Biochemist: The target is the ADP-ribose pyrophosphatase YjhB, a NUDIX family enzyme from Luteococcus: MSRHDDKAADGVADRAAAVLVEEGKVLLIKHTKPDDEYYVVPGGKVEQAESPEQACAREVMEEVNLTVQVGDLLDDFREEGRTQFFYRVTRTGGEVRLGDGPEKGRANDENRYEPVWIGLDELDEYEVHPKEAAKIIRRAAR

The starting design is a 64-residue minibinder: QLEKLFEKFLEKFEKWAEARGDDDAEQAKKDLEFFLRLFLNYLNVTGDPEKAYELTIAVMERRQ

Co-folded model of the target and the binder:
Amino acid sequence: MSRHDDKAADGVADRAAAVLVEEGKVLLIKHTKPDDEYYVVPGGKVEQAESPEQACAREVMEEVNLTVQVGDLLDDFREEGRTQFFYRVTRTGGEVRLGDGPEKGRANDENRYEPVWIGLDELDEYEVHPKEAAKIIRRAAR
Amino acid sequence: QLEKLFEKFLEKFEKWAEARGDDDAEQAKKDLEFFLRLFLNYLNVTGDPEKAYELTIAVMERRQ
Repeated sequence: MSRHDDKAADGVADRAAAVLVEEGKVLLIKHTKPDDEYYVVPGGKVEQAESPEQACAREVMEEVNLTVQVGDLLDDFREEGRTQFFYRVTRTGGEVRLGDGPEKGRANDENRYEPVWIGLDELDEYEVHPKEAAKIIRRAAR
Repeated sequence: QLEKLFEKFLEKFEKWAEARGDDDAEQAKKDLEFFLRLFLNYLNVTGDPEKAYELTIAVMERRQ
């Protein structure tokens, strides 16, 4: 018996994340589960034909209902064949709310997702993913 | 050229909305507003109306 080692499954996509800091706070997505609570920088997979910057802007629109200007690349790092890009973004329009894309995040009452603003001076009090995020977020504030 | 691109976008959106079978005018308006804002978002990032159009249509088609 051999494990299926499919070369076509190299659809491992890069990811792009958006660091939006306003008035000393960063915008994160709070994930609440029955036994767990953590915070994630808005973002997602880079789709076909899309650059990481383009994916960053799309994910912000889809997840938190904002239009943004994508600025500096704050950091990137590789893990297992994909790159995770982190961009500074600034809001150009919209009001923060859970975007149209949260349907998968509302699969049941036990899993909740909501946009939240977390103060940079309080960041260490929260479980933010990935663990590198807090350092990257503080870099955006400078 | 922008005028023709906008006409193409509207044509694609109308077909997309029809394929979903949604005759709720309020929902159709919300969907149109979402895709227009998405287009503007891509335009801000790319500076290229045709690229922004193509990226927006790709998202629209994935949401079938």

How does it sit?

Structural biologist: Its second helix lies against a target helix and the neighbouring strand. Binder Asn41 hydrogen bonds to the target backbone at Ala57 and Val68, and binder Tyr42 to target Glu50 and Arg58. The binder's Phe34, Arg37 and Leu38 gather around target Met61, while its Val45 rests on target Glu53 and Gln54. The third helix adds contacts alongside. Every structure and effect on binding here comes from computation rather than experiment.

Biochemist: What does the first step, Leu40Glu with Gly47Lys, do to the binder?

Structural biologist: It ranks far higher and becomes the best design so far, so both replacements carry forward. Leu40 has no stable partner, whereas Glu40 lies against target Thr67, whose hydroxyl may suit a polar neighbour. Binder position 47, in a loop, makes no lasting contact either way, and binder Arg37 loses its hydrogen bonds to target Asn65. This step alone cannot divide the credit.

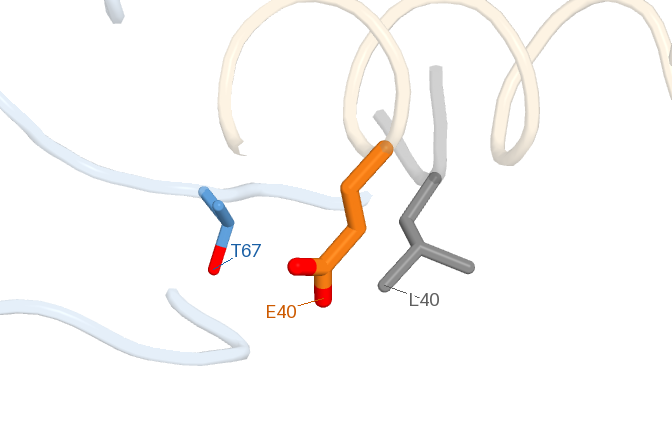
Leu40Glu beside target Thr67, with the old side chain gray, the new one orange and the target blue. Only one of the repeated predictions is pictured each time, with dashes for its possible hydrogen bonds; some don't hold up in repeat predictions, and the text doesn't count them.

Biochemist: What about Arg37Lys with Leu55Phe?

Structural biologist: Predicted affinity is lower than for the best design so far. Lys37 keeps arginine's contacts with target Met61 and Thr67 but sits near the positive charge of target Arg97. Phe55 adds target Ala49 to leucine's contacts with Glu50 and Gln54. Charge repulsion or the bulkier ring could be responsible.

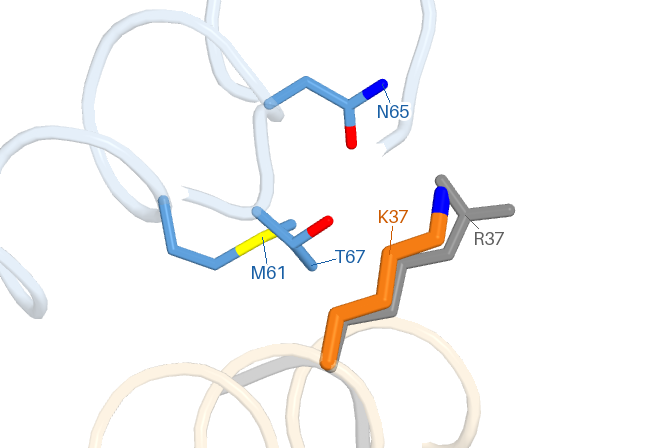
Arg37Lys with target Met61, Asn65 and Thr67.

Biochemist: And Ala17Leu with Ala25Pro?

Structural biologist: The design ranks about the same, and neither is kept. These positions, in the binder's first and second helices, have no steady hold on the target before or after. Binder Arg63 newly meets target Pro102, without evident benefit.

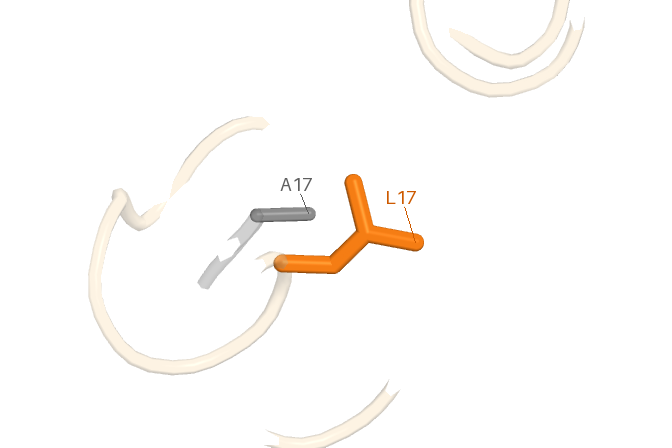
Ala17Leu, with no target residue near enough to draw.

Biochemist: How do Lys8Glu and Val45Gln fare?

Structural biologist: They make a far poorer predicted binder. Val45 fits against target Glu53, Gln54 and Val70, but the longer, polar glutamine retains only Gln54. The binder shifts, its Glu40 leaving target Thr67 and its Asn41 losing the hydrogen bond to target Ala57. Binder position 8 stays out of contact, so suspicion falls mainly on Gln45.

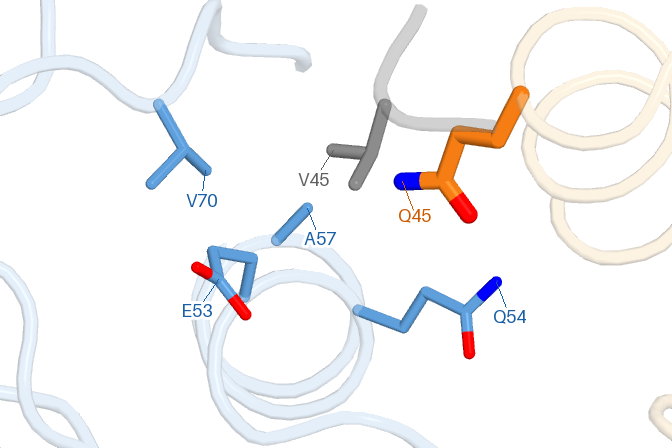
Val45Gln with target Glu53, Gln54, Ala57 and Val70.

Biochemist: What happens with Asn41Leu and Val59Asp?

Structural biologist: Predicted affinity is far lower. In the best design so far, Asn41 hydrogen bonds to the backbone of target Ala57, Leu66 and Val68. Leucine touches target Ala57 and Met61, but its side chain cannot form such bonds. Asp59 only grazes target Arg58, where valine rests, and the binder moves. Losing the amide is a plausible cause, though either replacement could contribute.

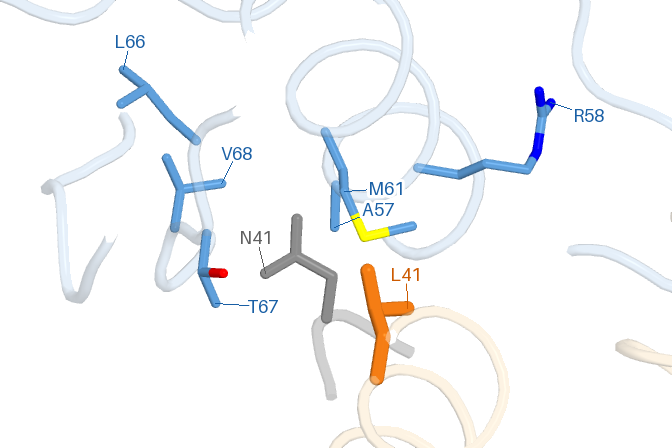
Asn41Leu among target Ala57, Met61, Leu66 and Val68.

Biochemist: And Arg37Ala with Val45Ile?

Structural biologist: That ranks far lower. The binder cannot be placed reliably, so its new contacts are unknown. Alanine shortens a side chain that lies on target Met61 and Thr67, while isoleucine adds bulk where valine meets target Glu53, Gln54 and Val70. Crowding there is possible but unproven.

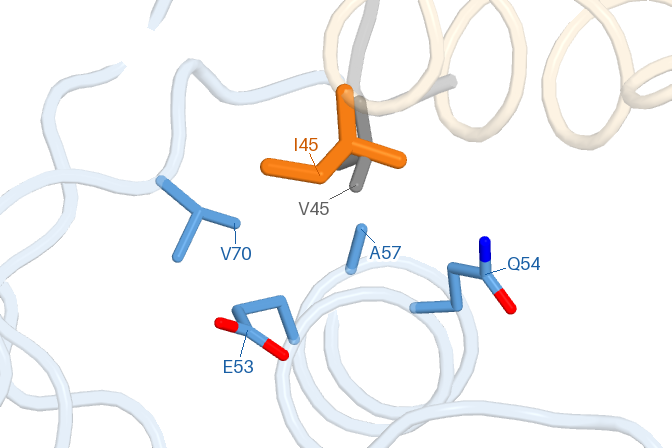
Val45Ile with target Glu53, Gln54, Ala57 and Val70.

Biochemist: What comes of Val45Ser with Arg63Trp?

Structural biologist: A poorer predicted binder. Serine trades valine's packing for a hydrogen bond to target Gln54. Arg63 only brushes target Glu62, whereas tryptophan hydrogen bonds to it and spreads over target Asp100, Gly101 and Pro102. However, binder Glu40 again leaves target Thr67, and binder Asn41 loses its bond to target Ala57. Gains at the edge apparently fail to cover losses at the centre.

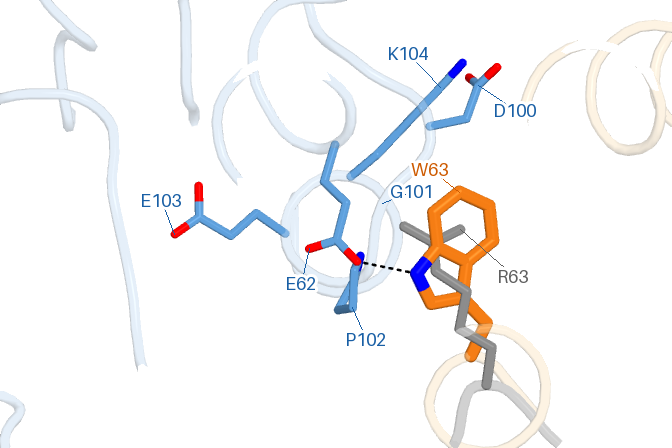
Arg63Trp beside target Glu62, Asp100, Gly101 and Pro102.

Biochemist: How about Leu38Gln with Glu40Asn?

Structural biologist: Predicted affinity is much lower, and no dependable arrangement emerges. Leu38 normally lies against target Arg58 and Met61, whose long side chains offer nonpolar surface that glutamine may suit less well. Asn40 is shorter than the glutamate that reaches target Thr67, and uncharged. Their effects cannot be separated.

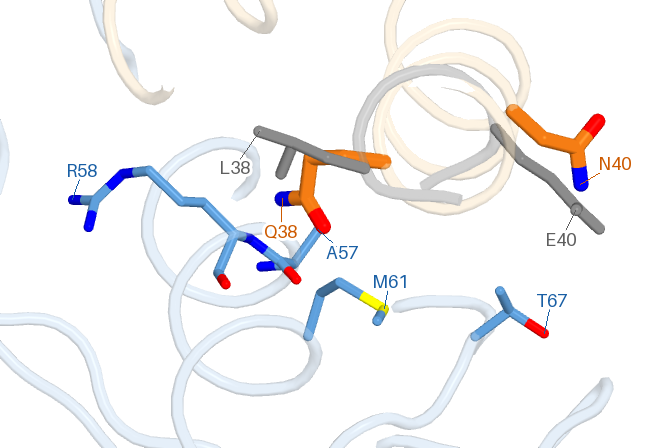
Leu38Gln and Glu40Asn laid onto the earlier design's pose, near target Arg58, Met61 and Thr67.

Biochemist: And Lys51Tyr with Arg63Lys?

Structural biologist: Predicted affinity is essentially unchanged, so neither carries forward. Tyr51 gives up lysine's hydrogen bond to the backbone of target Ala49 and leans on target Gln54. Lys63 turns a glancing contact with target Glu62 into a salt bridge and touches target Pro102. The gains and losses may cancel.

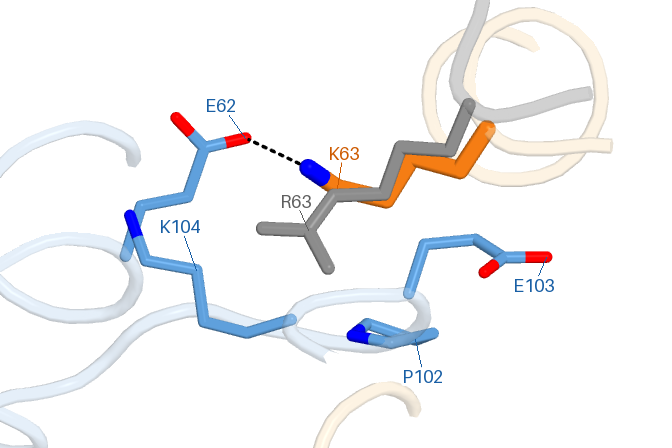
Arg63Lys near target Glu62 and Pro102.

Biochemist: What do Phe34Tyr and Lys51Ala do?

Structural biologist: The design ranks lower. Tyr34 keeps phenylalanine's contacts with target Met61 and Glu62 and extends to Gly101 and Pro102. Ala51 loses the bond to target Ala49 and, unlike tyrosine there, offers nothing in exchange. That loss, or accommodating the new hydroxyl on Tyr34, may be the cost.

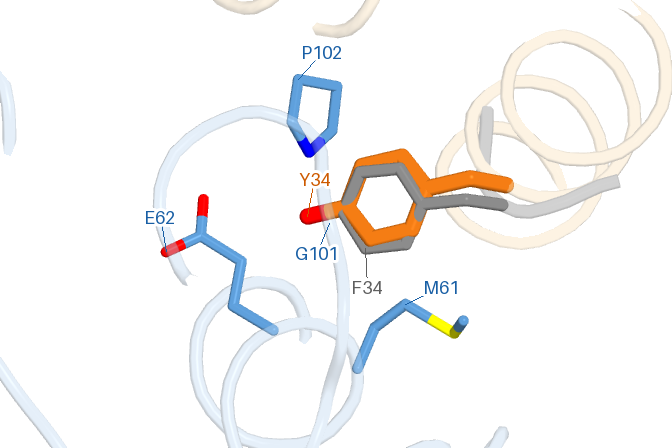
Phe34Tyr with target Met61, Glu62, Gly101 and Pro102.

Biochemist: What about Gln27Thr with Glu40Leu?

Structural biologist: It is a much poorer predicted binder. Restoring leucine removes the contact with target Thr67, while binder position 27 has no regular partner in either form. A new salt bridge from binder Lys30 to target Asp100 does not rescue it.

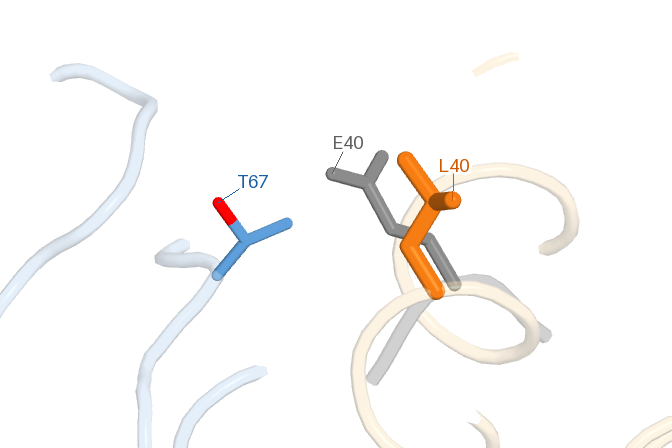
Glu40Leu beside target Thr67.

Biochemist: And Asn41Gly with Leu55Tyr?

Structural biologist: This ranks far lower, with no trustworthy placement on the target. Glycine removes the amide that bonds to the target backbone and can also loosen a helix. Tyrosine puts a large ring where Leu55 meets target Glu50 and Gln54, which might add to the damage.

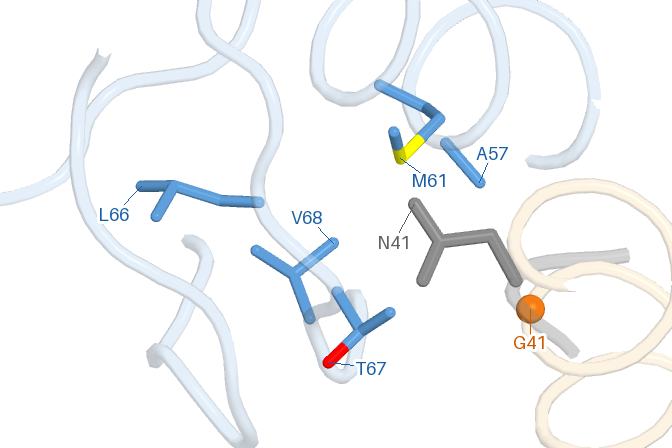
Asn41Gly laid onto the earlier design's pose, near target Ala57, Leu66 and Val68.

Biochemist: How do Asn41Arg and Leu55Asn compare?

Structural biologist: Predicted affinity is again far lower than for the best design so far, and the binding geometry is uncertain. Arginine can donate hydrogen bonds but is probably too long to copy asparagine's fit, and Asn55 gives up leucine's nonpolar surface. Leucine, glycine and arginine all point to a need for Asn41, although each comes with another replacement.

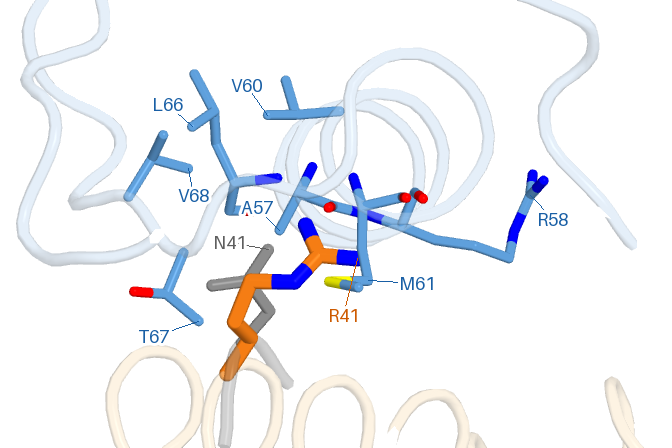
Asn41Arg laid onto the earlier design's pose, among target Ala57, Met61, Leu66 and Val68.

Biochemist: What happens with Arg20Tyr and Glu40Leu?

Structural biologist: The design ranks much lower. Tyr20 just skims target Pro102, where arginine has no lasting contact, and Leu40 again loses target Thr67. The same reversal now fares badly with different companions despite retaining binder Lys47, which suggests that Glu40 drives the first step's gain.

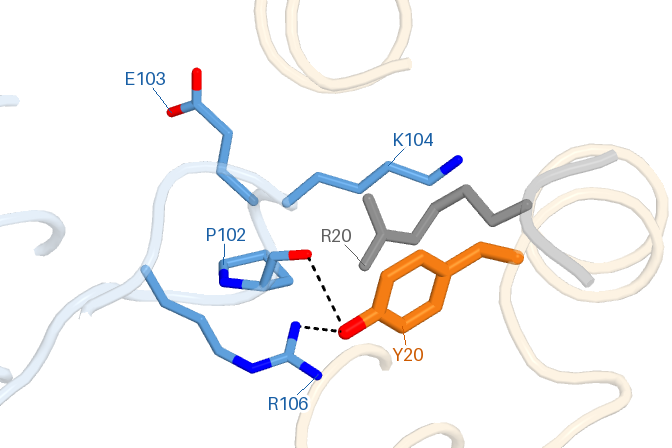
Arg20Tyr near target Pro102, Glu103, Lys104 and Arg106.

Biochemist: And Leu5Ile with Ala25Pro?

Structural biologist: It is about as good a predicted binder as the best design so far, which stays in place. Neither position engages the target, before or after.

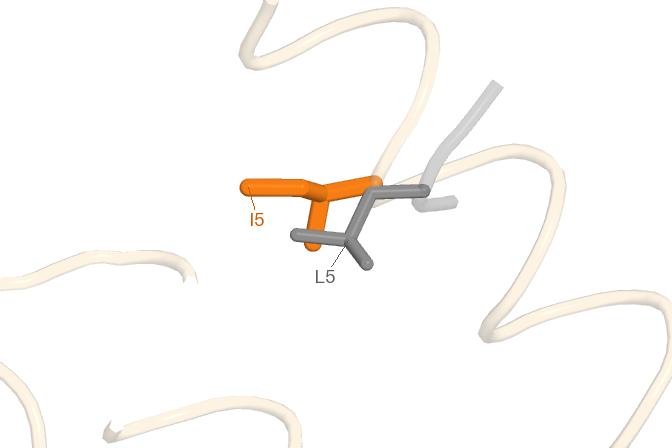
Leu5Ile, with no target residue close enough to show.

Biochemist: What about Val45Lys with Lys51Ser?

Structural biologist: Predicted affinity is far lower, and the complex cannot be modelled with confidence. A long, charged lysine probably fits badly in valine's place beside target Val70, and serine may be too short to reach target Ala49. Every replacement of Val45 so far accompanies a decline, though none comes alone.

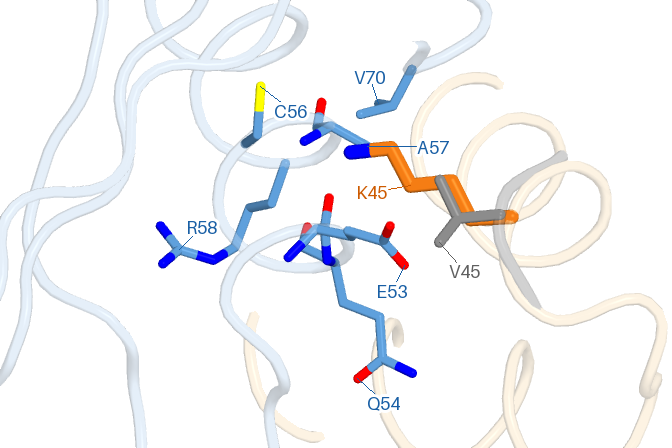
Val45Lys laid onto the earlier design's pose, near target Glu53, Gln54 and Val70.

Biochemist: And Leu5Ile with Arg37Gly?

Structural biologist: The design ranks higher, and both replacements are kept. Ile5 makes no steady contact, like leucine, and its earlier pairing changes little, so Gly37 is the likelier cause. Yet glycine hardly reaches target Met61 and Thr67, where arginine rests, and binder Leu38 loses its contact with Met61 too. The contacts do not explain the gain, and since Arg37Ala with Val45Ile ranks far lower, smaller is not clearly better here.

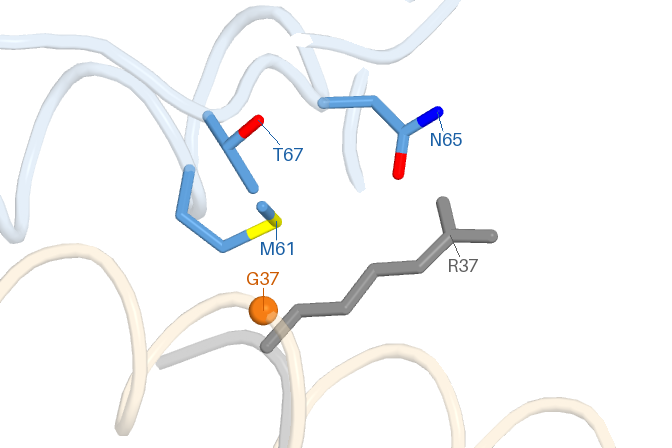
Arg37Gly with target Met61, Asn65 and Thr67.

Biochemist: Which design is best overall?

Structural biologist: The one carrying Leu5Ile, Arg37Gly, Leu40Glu and Gly47Lys, which ranks far higher than the start and has a confidently predicted interface: QLEKIFEKFLEKFEKWAEARGDDDAEQAKKDLEFFLGLFENYLNVTKDPEKAYELTIAVMERRQ

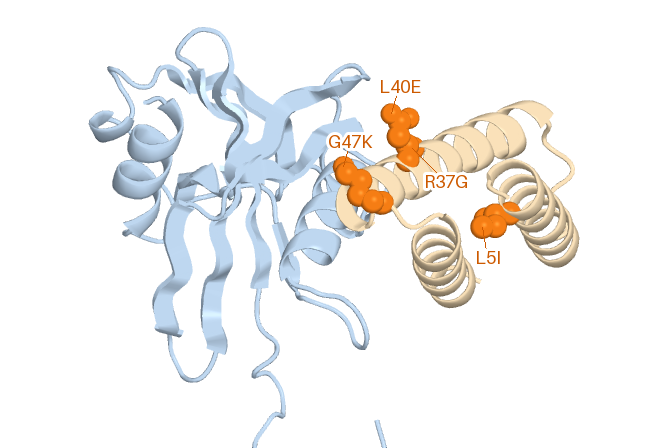
The whole final complex, with the target pale blue, the binder pale orange and side chains that differ from the start as orange spheres.

Biochemist: So what does this target want from a binder?

Structural biologist: The predictions favor an interface carried by the second helix. At its centre are the short amide of Asn41, bonding to the target backbone at Ala57, Leu66 and Val68, Glu40 against target Thr67, and compact, nonpolar Val45 against target Glu53, Gln54 and Val70. Around them, hydrophobic Phe34 covers target Met61 and Glu62, and binder Leu38 meets target Arg58. Binder Tyr42 hydrogen bonds to target Glu50 and Arg58, and binder Asn44 to the backbone of target Val68, though no step tests either. From the third helix, Leu55 rests on target Gln54 and Arg63 forms a salt bridge with target Glu62.

On the binder, the predictions accept glycine at 37 but argue against leucine at 40, replacing Asn41 or Val45, and possibly a polar side chain at 38, with the caution that all this evidence comes from paired replacements. Extra contacts around target Pro102 bring no net predicted gain, so preserving the central fit takes priority over reaching for more surface.